Biochemist: The target is a COQ10 START domain-containing protein (coenzyme Q-binding) from a Chromatiales bacterium: MIAGIVAFCPVQSAEIASLDVDYREGRVYISADILIAAPRADVFKALSDYDQFSELSERYVESRFVEPADGAPRIYTEVEGCILFFCRNVKRHARLELDEPERIVAIAEPENSDLEYGREEWLLKSVPAGTQLLYTHVMDPDFWVPPVIGIWAIRRVLSRDALSAAWRLEKMALRVDVGNTGSMEQAGER

The starting design is a 65-residue minibinder: NRDRRDRLLEDLNEDTLRDYLEDLGFSDEEIEDLIQFFRRMRDAGASEEELEAFLDMVDEIAEEQ

In silico complex, binder last:
Amino acid sequence: MIAGIVAFCPVQSAEIASLDVDYREGRVYISADILIAAPRADVFKALSDYDQFSELSERYVESRFVEPADGAPRIYTEVEGCILFFCRNVKRHARLELDEPERIVAIAEPENSDLEYGREEWLLKSVPAGTQLLYTHVMDPDFWVPPVIGIWAIRRVLSRDALSAAWRLEKMALRVDVGNTGSMEQAGER
Amino acid sequence: NRDRRDRLLEDLNEDTLRDYLEDLGFSDEEIEDLIQFFRRMRDAGASEEELEAFLDMVDEIAEEQ
Repeated sequence: MIAGIVAFCPVQSAEIASLDVDYREGRVYISADILIAAPRADVFKALSDYDQFSELSERYVESRFVEPADGAPRIYTEVEGCILFFCRNVKRHARLELDEPERIVAIAEPENSDLEYGREEWLLKSVPAGTQLLYTHVMDPDFWVPPVIGIWAIRRVLSRDALSAAWRLEKMALRVDVGNTGSMEQAGER
Repeated sequence: NRDRRDRLLEDLNEDTLRDYLEDLGFSDEEIEDLIQFFRRMRDAGASEEELEAFLDMVDEIAEEQ
């Protein structure tokens, strides 16, 4: 094996292995399997920084931490979803459950959200190529979602944006890792 | 098929849209969902440009199926 020849030039190659959207009995089910070419600890730090989360996608109108409750971190997110010119901002206040570096769960607060129920989960696994992200989101919206058109629109937006979001996340995670490096120019190639 | 789209836009209603959707191969349930969305567009005062964008979306759904 000639690992030493290529070990100093990592290839950054975020990939979407799978993406599924389903609608059953009034609930939206989203799942994704995503590869990020960055260490799990760095991916976790980037993914759990909700004040910067809107940098991942133009769909996030707002993302920030809010006042904690009962010792748990809480967030506010606002995502714009459109079917043609019919747009709705989906607002969510959620409690976070963090198990660093492997798990992030956001549980919607129905009284302060456009969701009757919402559970969003990221599972992070170290793999040889970096980090495998297993994403799930189960939502019960408090507004009408057309069963065929709405699910198609959700699938289309996610399919269009997922790879770009994964690249942005990968880049953010690698900036954390590289930010403390000295002047590598002096140690550079001849 | 551009001619067919132009003719549909000139005389777009629930009946002509249903015929178009049937020719694209949508199921009865899909057709009713699309007709319901079309009604909401008309009720909201959708422009001709917005109705054309709706037909573009319909064509894309058909191609992906």

How does it sit?

Structural biologist: Every structure and binding outcome here is computed, not measured. The binder's third and fourth helices meet a greasy target surface: I83, L84, F85 and F86 on one side, and W144 through W152 on the other. Binder F37 and M57 bridge these patches, while binder E60 and E64 form salt bridges with target R156.

Biochemist: In the first round, is L34M+F37I tolerated without loss of affinity?

Structural biologist: Yes, predicted affinity is about unchanged, so the baseline stays. M34 keeps leucine's contact with target I149. I37 also holds I149, but trades target I83, L84 and F86 for W144 and P146, perhaps an even exchange of hydrophobic surface.

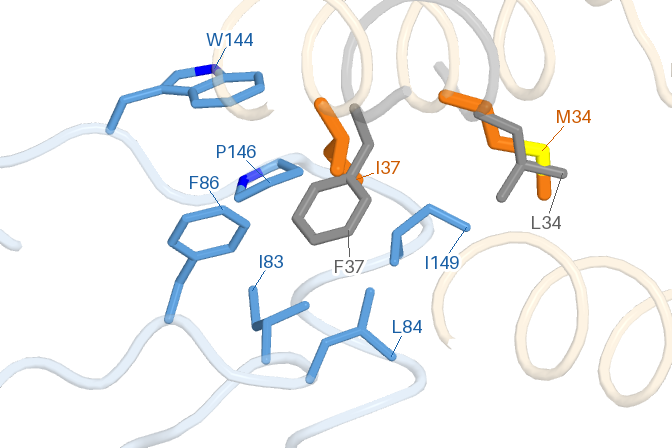
F37I and L34M near target I83, L84, F86, W144, P146 and I149, with old side chains gray, new ones orange and target residues blue. The close-ups each come from a single predicted structure, whose polar contacts are dashed; a bond that most other predictions lack is treated as absent in the text.

Biochemist: Would E30K+E64S be a step backward?

Structural biologist: No, the prediction is more like standing still, and neither mutation is kept. K30 rests on target V148 as glutamate did. S64 loses the hydrogen bond to target W152 and the salt bridge to R156, suggesting those links are dispensable.

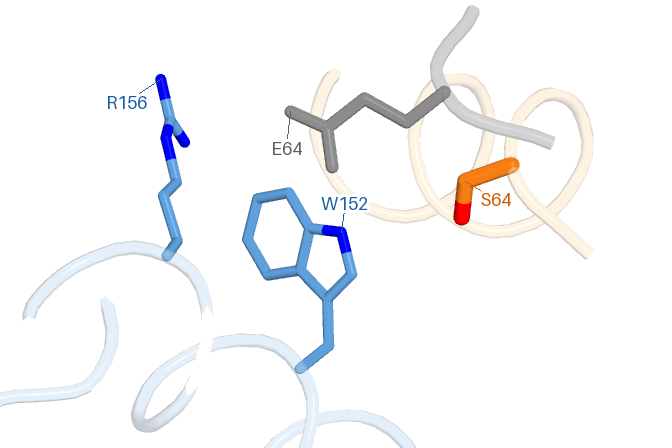
E64S beside target W152 and R156.

Biochemist: Is F54V+I61P likely to hurt the interaction?

Structural biologist: Yes, predicted binding is far worse, and the pair is dropped. F54 lay against target L84, and I61 against target W152. The variant has no reliable placement, so I can only infer that valine leaves a gap or proline disrupts the fourth helix.

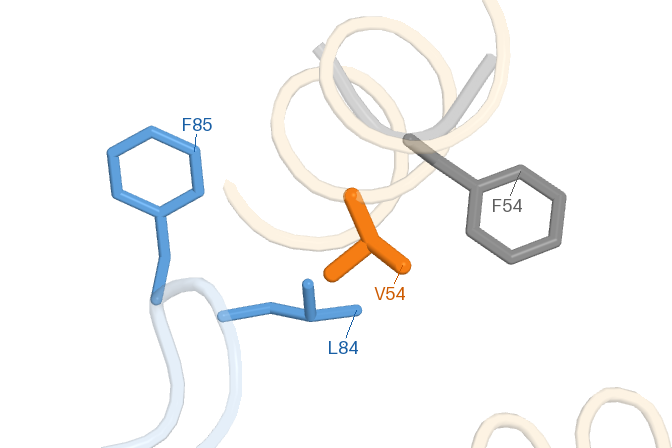
F54V near target L84 and F85.

Biochemist: Would you expect D33M+E50F to destabilise the complex?

Structural biologist: Yes, it is predicted to be less stable, so both are discarded. E50 touched target F85, and D33 hydrogen-bonded to the backbone of target I149. Methionine cannot replace that bond well, a possible cause, but the new binding geometry is too uncertain to tell.

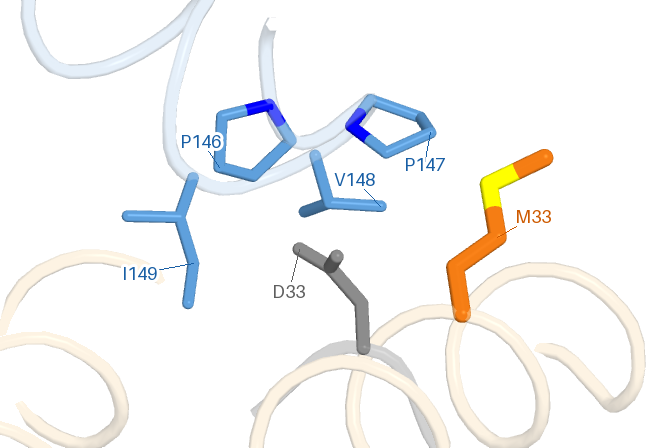
D33M beside target P146, P147, V148 and I149.

Biochemist: Is Q36P+E50Q+E64R better, worse or the same as the baseline?

Structural biologist: About the same in the prediction, so nothing changes. Q50 still meets target F85, while P36 lets go of target W144, and R64 of target W152 and R156. Positions 36 and 64 seem forgiving.

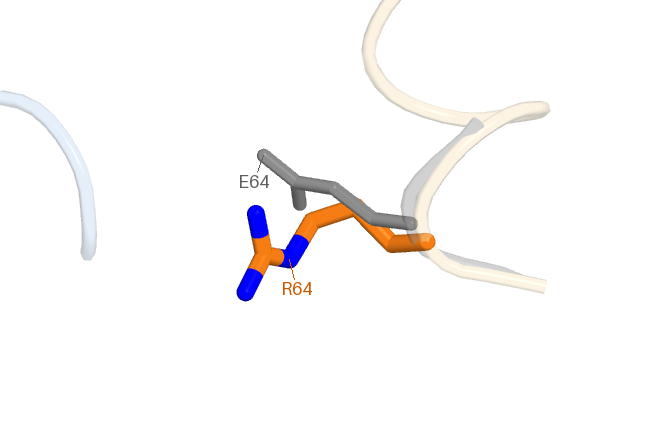
E64R, with the old binder overlaid on the new pose and no target residue near enough to draw.

Biochemist: Is Q36Y+A44I tolerated?

Structural biologist: Yes, with expected affinity much the same, and the baseline stands. Y36 meets target W144 and I44 meets target F86, just as their predecessors did. The extra bulk finds no new partners.

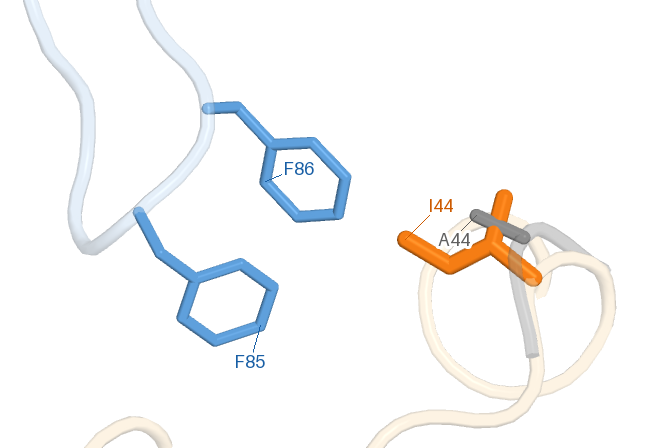
A44I next to target F85 and F86.

Biochemist: Would L34I+F37Q+E50Y set the binder back?

Structural biologist: Yes, modelled binding worsens, and all are dropped. The old residues covered target I83 through F86 and I149, and the new contacts cannot be trusted. Polar glutamine at the hydrophobic centre is a plausible culprit, though it isn't tested alone.

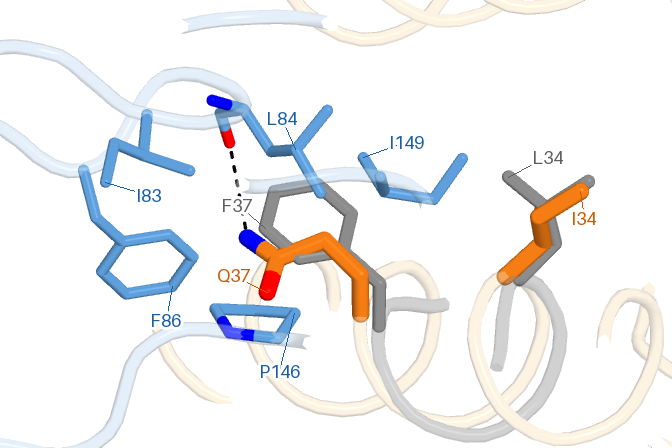
F37Q and L34I near target I83, L84, F86, P146 and I149.

Biochemist: Is F38Y+E50Q likely to hurt?

Structural biologist: No, it is predicted to help, and becomes the baseline. Position 38 has no lasting target contact either way, and Q50 touches target F85 as E50 did. A neutral amide may suit that ring better than a charge, but E50Q was also in an earlier, neutral combination, and the contacts don't explain the gain.

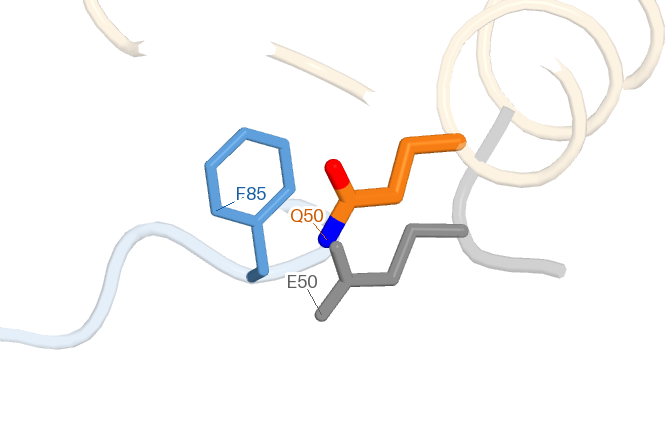
E50Q against target F85.

Biochemist: Would L34F+Q50L+A53L destabilise the complex?

Structural biologist: No, the computed complex is more stable, and all three carry forward. F34 puts a larger surface on leucine's partners, target V148 and I149. L50 reaches target L84 and F86 as well as F85, and L53 meets F85 where alanine only grazed L84. Binder D33 also gains hydrogen bonds to the backbone of target V148 and I149. Fuller packing may help, but no single mutation earns the credit.

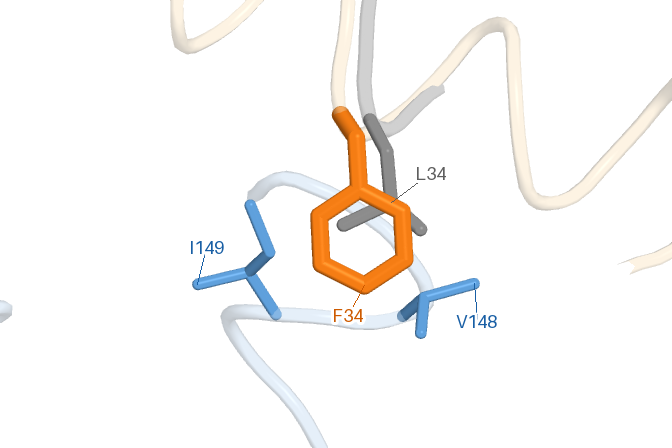
L34F beside target V148 and I149.

Biochemist: How does L50Q+E60D compare with that baseline?

Structural biologist: Better, by prediction, so it takes over. Restored Q50 touches only target F85, and binder M41 regains contact with that ring. The shorter D60 leaves target W152 but keeps the salt bridge to R156. The gain has no clear explanation, but leucine's extra contacts were apparently not essential.

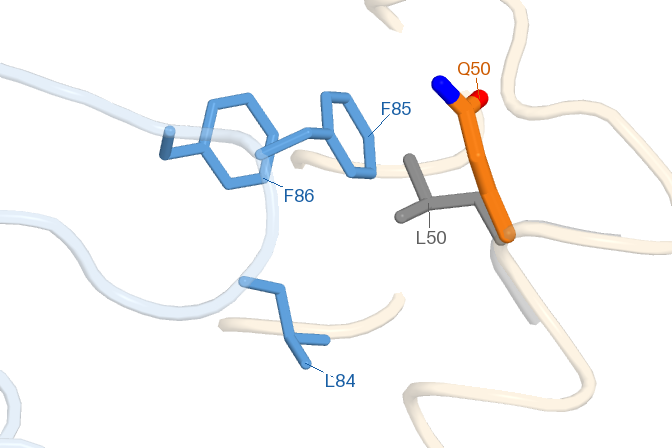
L50Q near target L84, F85 and F86.

Biochemist: Is E30T+M57E tolerated?

Structural biologist: No, predicted affinity falls sharply, and the pair is rejected. T30 still touches target V148. E57 keeps target L84 and W152 and gains a salt bridge to R156, but loses I149, while binder M41 comes off L84. Placing a charge among hydrophobic residues probably costs more than the bridge repays.

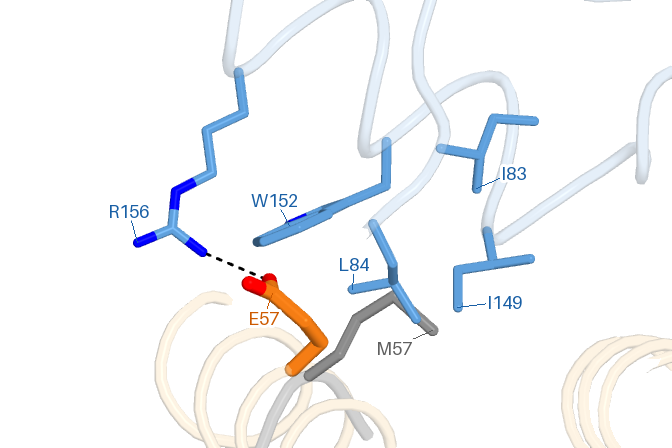
M57E among target I83, L84, I149, W152 and R156.

Biochemist: Would A46P+Q50I be a step backward?

Structural biologist: Yes, binding is expected to weaken, so the baseline holds. In the binder's loop, P46 loses alanine's contact with target F85, which I50 touches as glutamine did. Binder M41 again loses target L84. Proline may reshape the loop, or branched isoleucine may fit the helix poorly.

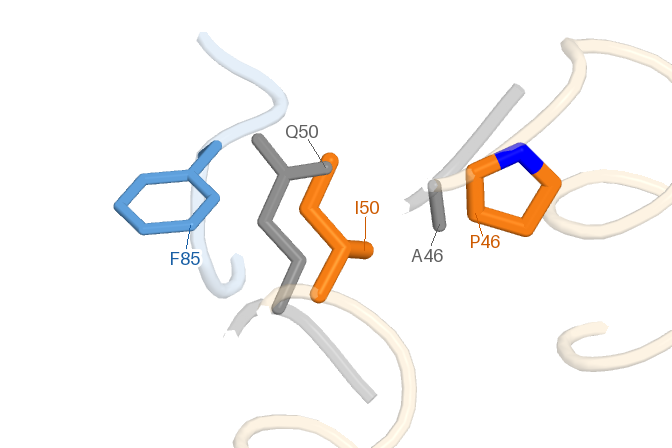
Q50I and A46P by target F85.

Biochemist: Is F37V+L53W likely to hurt the interaction?

Structural biologist: Yes, badly according to the prediction, and neither is kept. V37 leaves target I83, L84 and F86 for W144 and P146, retaining I149. W53 lands on target F85, where leucine in this baseline only brushed L84. Binder F34, A44 and I61 each lose a contact. Isoleucine at 37 made the same switch harmlessly, so I suspect valine's smaller size, tryptophan's bulk or both.

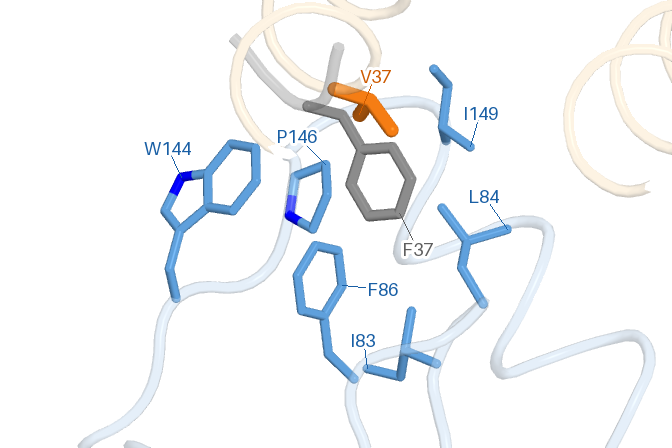
F37V near target I83, L84, F86, W144, P146 and I149.

Biochemist: Would you expect R40I+F54Y to destabilise the complex?

Structural biologist: No, it is predicted to stabilise it, giving a new baseline. I40 replaces a charged side chain against target W144, and Y54 keeps an aromatic ring on target L84. Binder L53 settles on target F85, though binder F37 loses L84 and M41 loses F85. A compact hydrophobe may suit the tryptophan, but the two mutations cannot be separated.

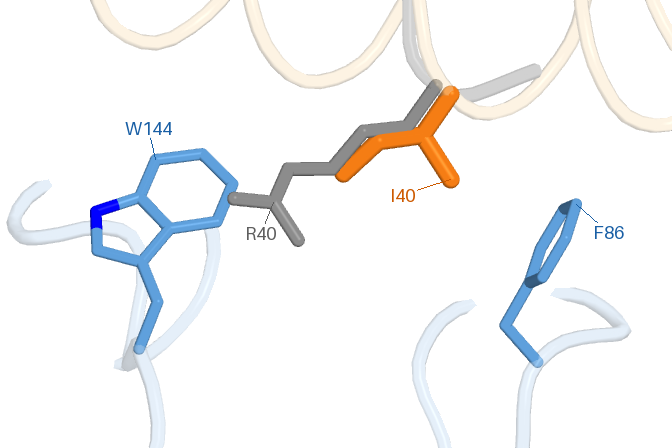
R40I near target F86 and W144.

Biochemist: Is E30V+D33I better, worse or the same?

Structural biologist: About the same as modelled, so it isn't adopted. V30 stays on target V148. I33 gives up aspartate's backbone hydrogen bonds and lies against target P147 and I149. Packing may compensate, so losing those bonds need not explain the earlier result with D33M.

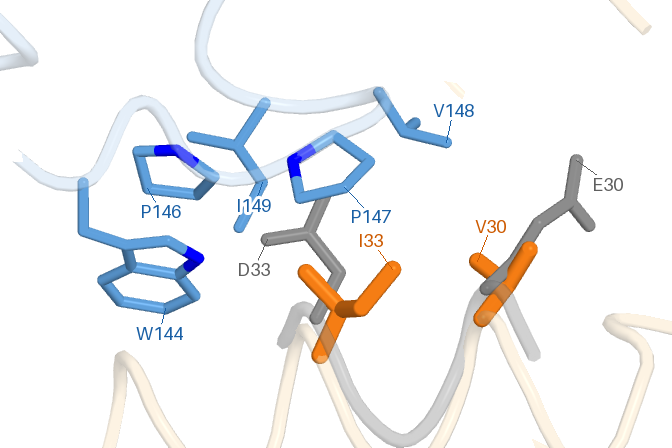
D33I and E30V near target W144, P146, P147, V148 and I149.

Biochemist: Which design is best overall?

Structural biologist: The one carrying L34F+F38Y+R40I+E50Q+A53L+F54Y+E60D. It is predicted to bind far better than the start, with a confidently modelled interface. Its sequence is: NRDRRDRLLEDLNEDTLRDYLEDLGFSDEEIEDFIQFYRIMRDAGASEEQLELYLDMVDDIAEEQ

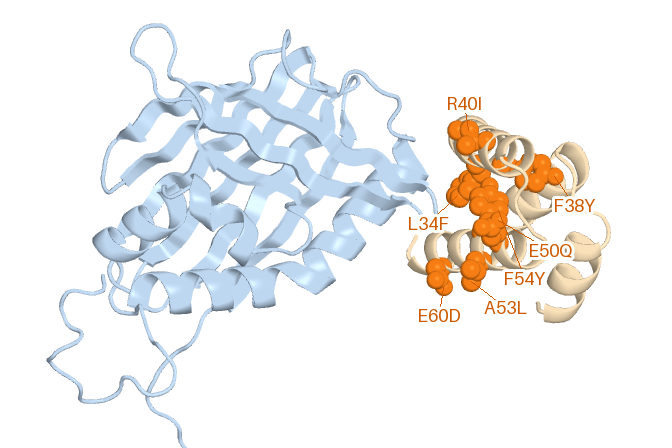
The final complex, with the target pale blue, the binder pale orange and side chains that differ from the start as orange spheres.

Biochemist: What does this target want from a binder?

Structural biologist: The predictions favor broad hydrophobic cover from two helices. Binder F34, F37, M57 and I61 surround target I149, with the last two also on W152. Binder M41, A44, L53 and Y54 cover target L84 through F86, and I40 lies on target W144. They favor a sizeable hydrophobe at binder position 37, an uncharged one at 57, an aromatic at 54 and glutamine at 50. Position 33 accepts either aspartate's backbone hydrogen bonds or isoleucine's packing, and 30, 36 and 64 are permissive.

The changes to avoid are a charge at 57, glutamine or valine at 37, aromatics at 50, tryptophan at 53, valine at 54, and proline at 46 or 61. Each appeared alongside other mutations, so these remain inferences.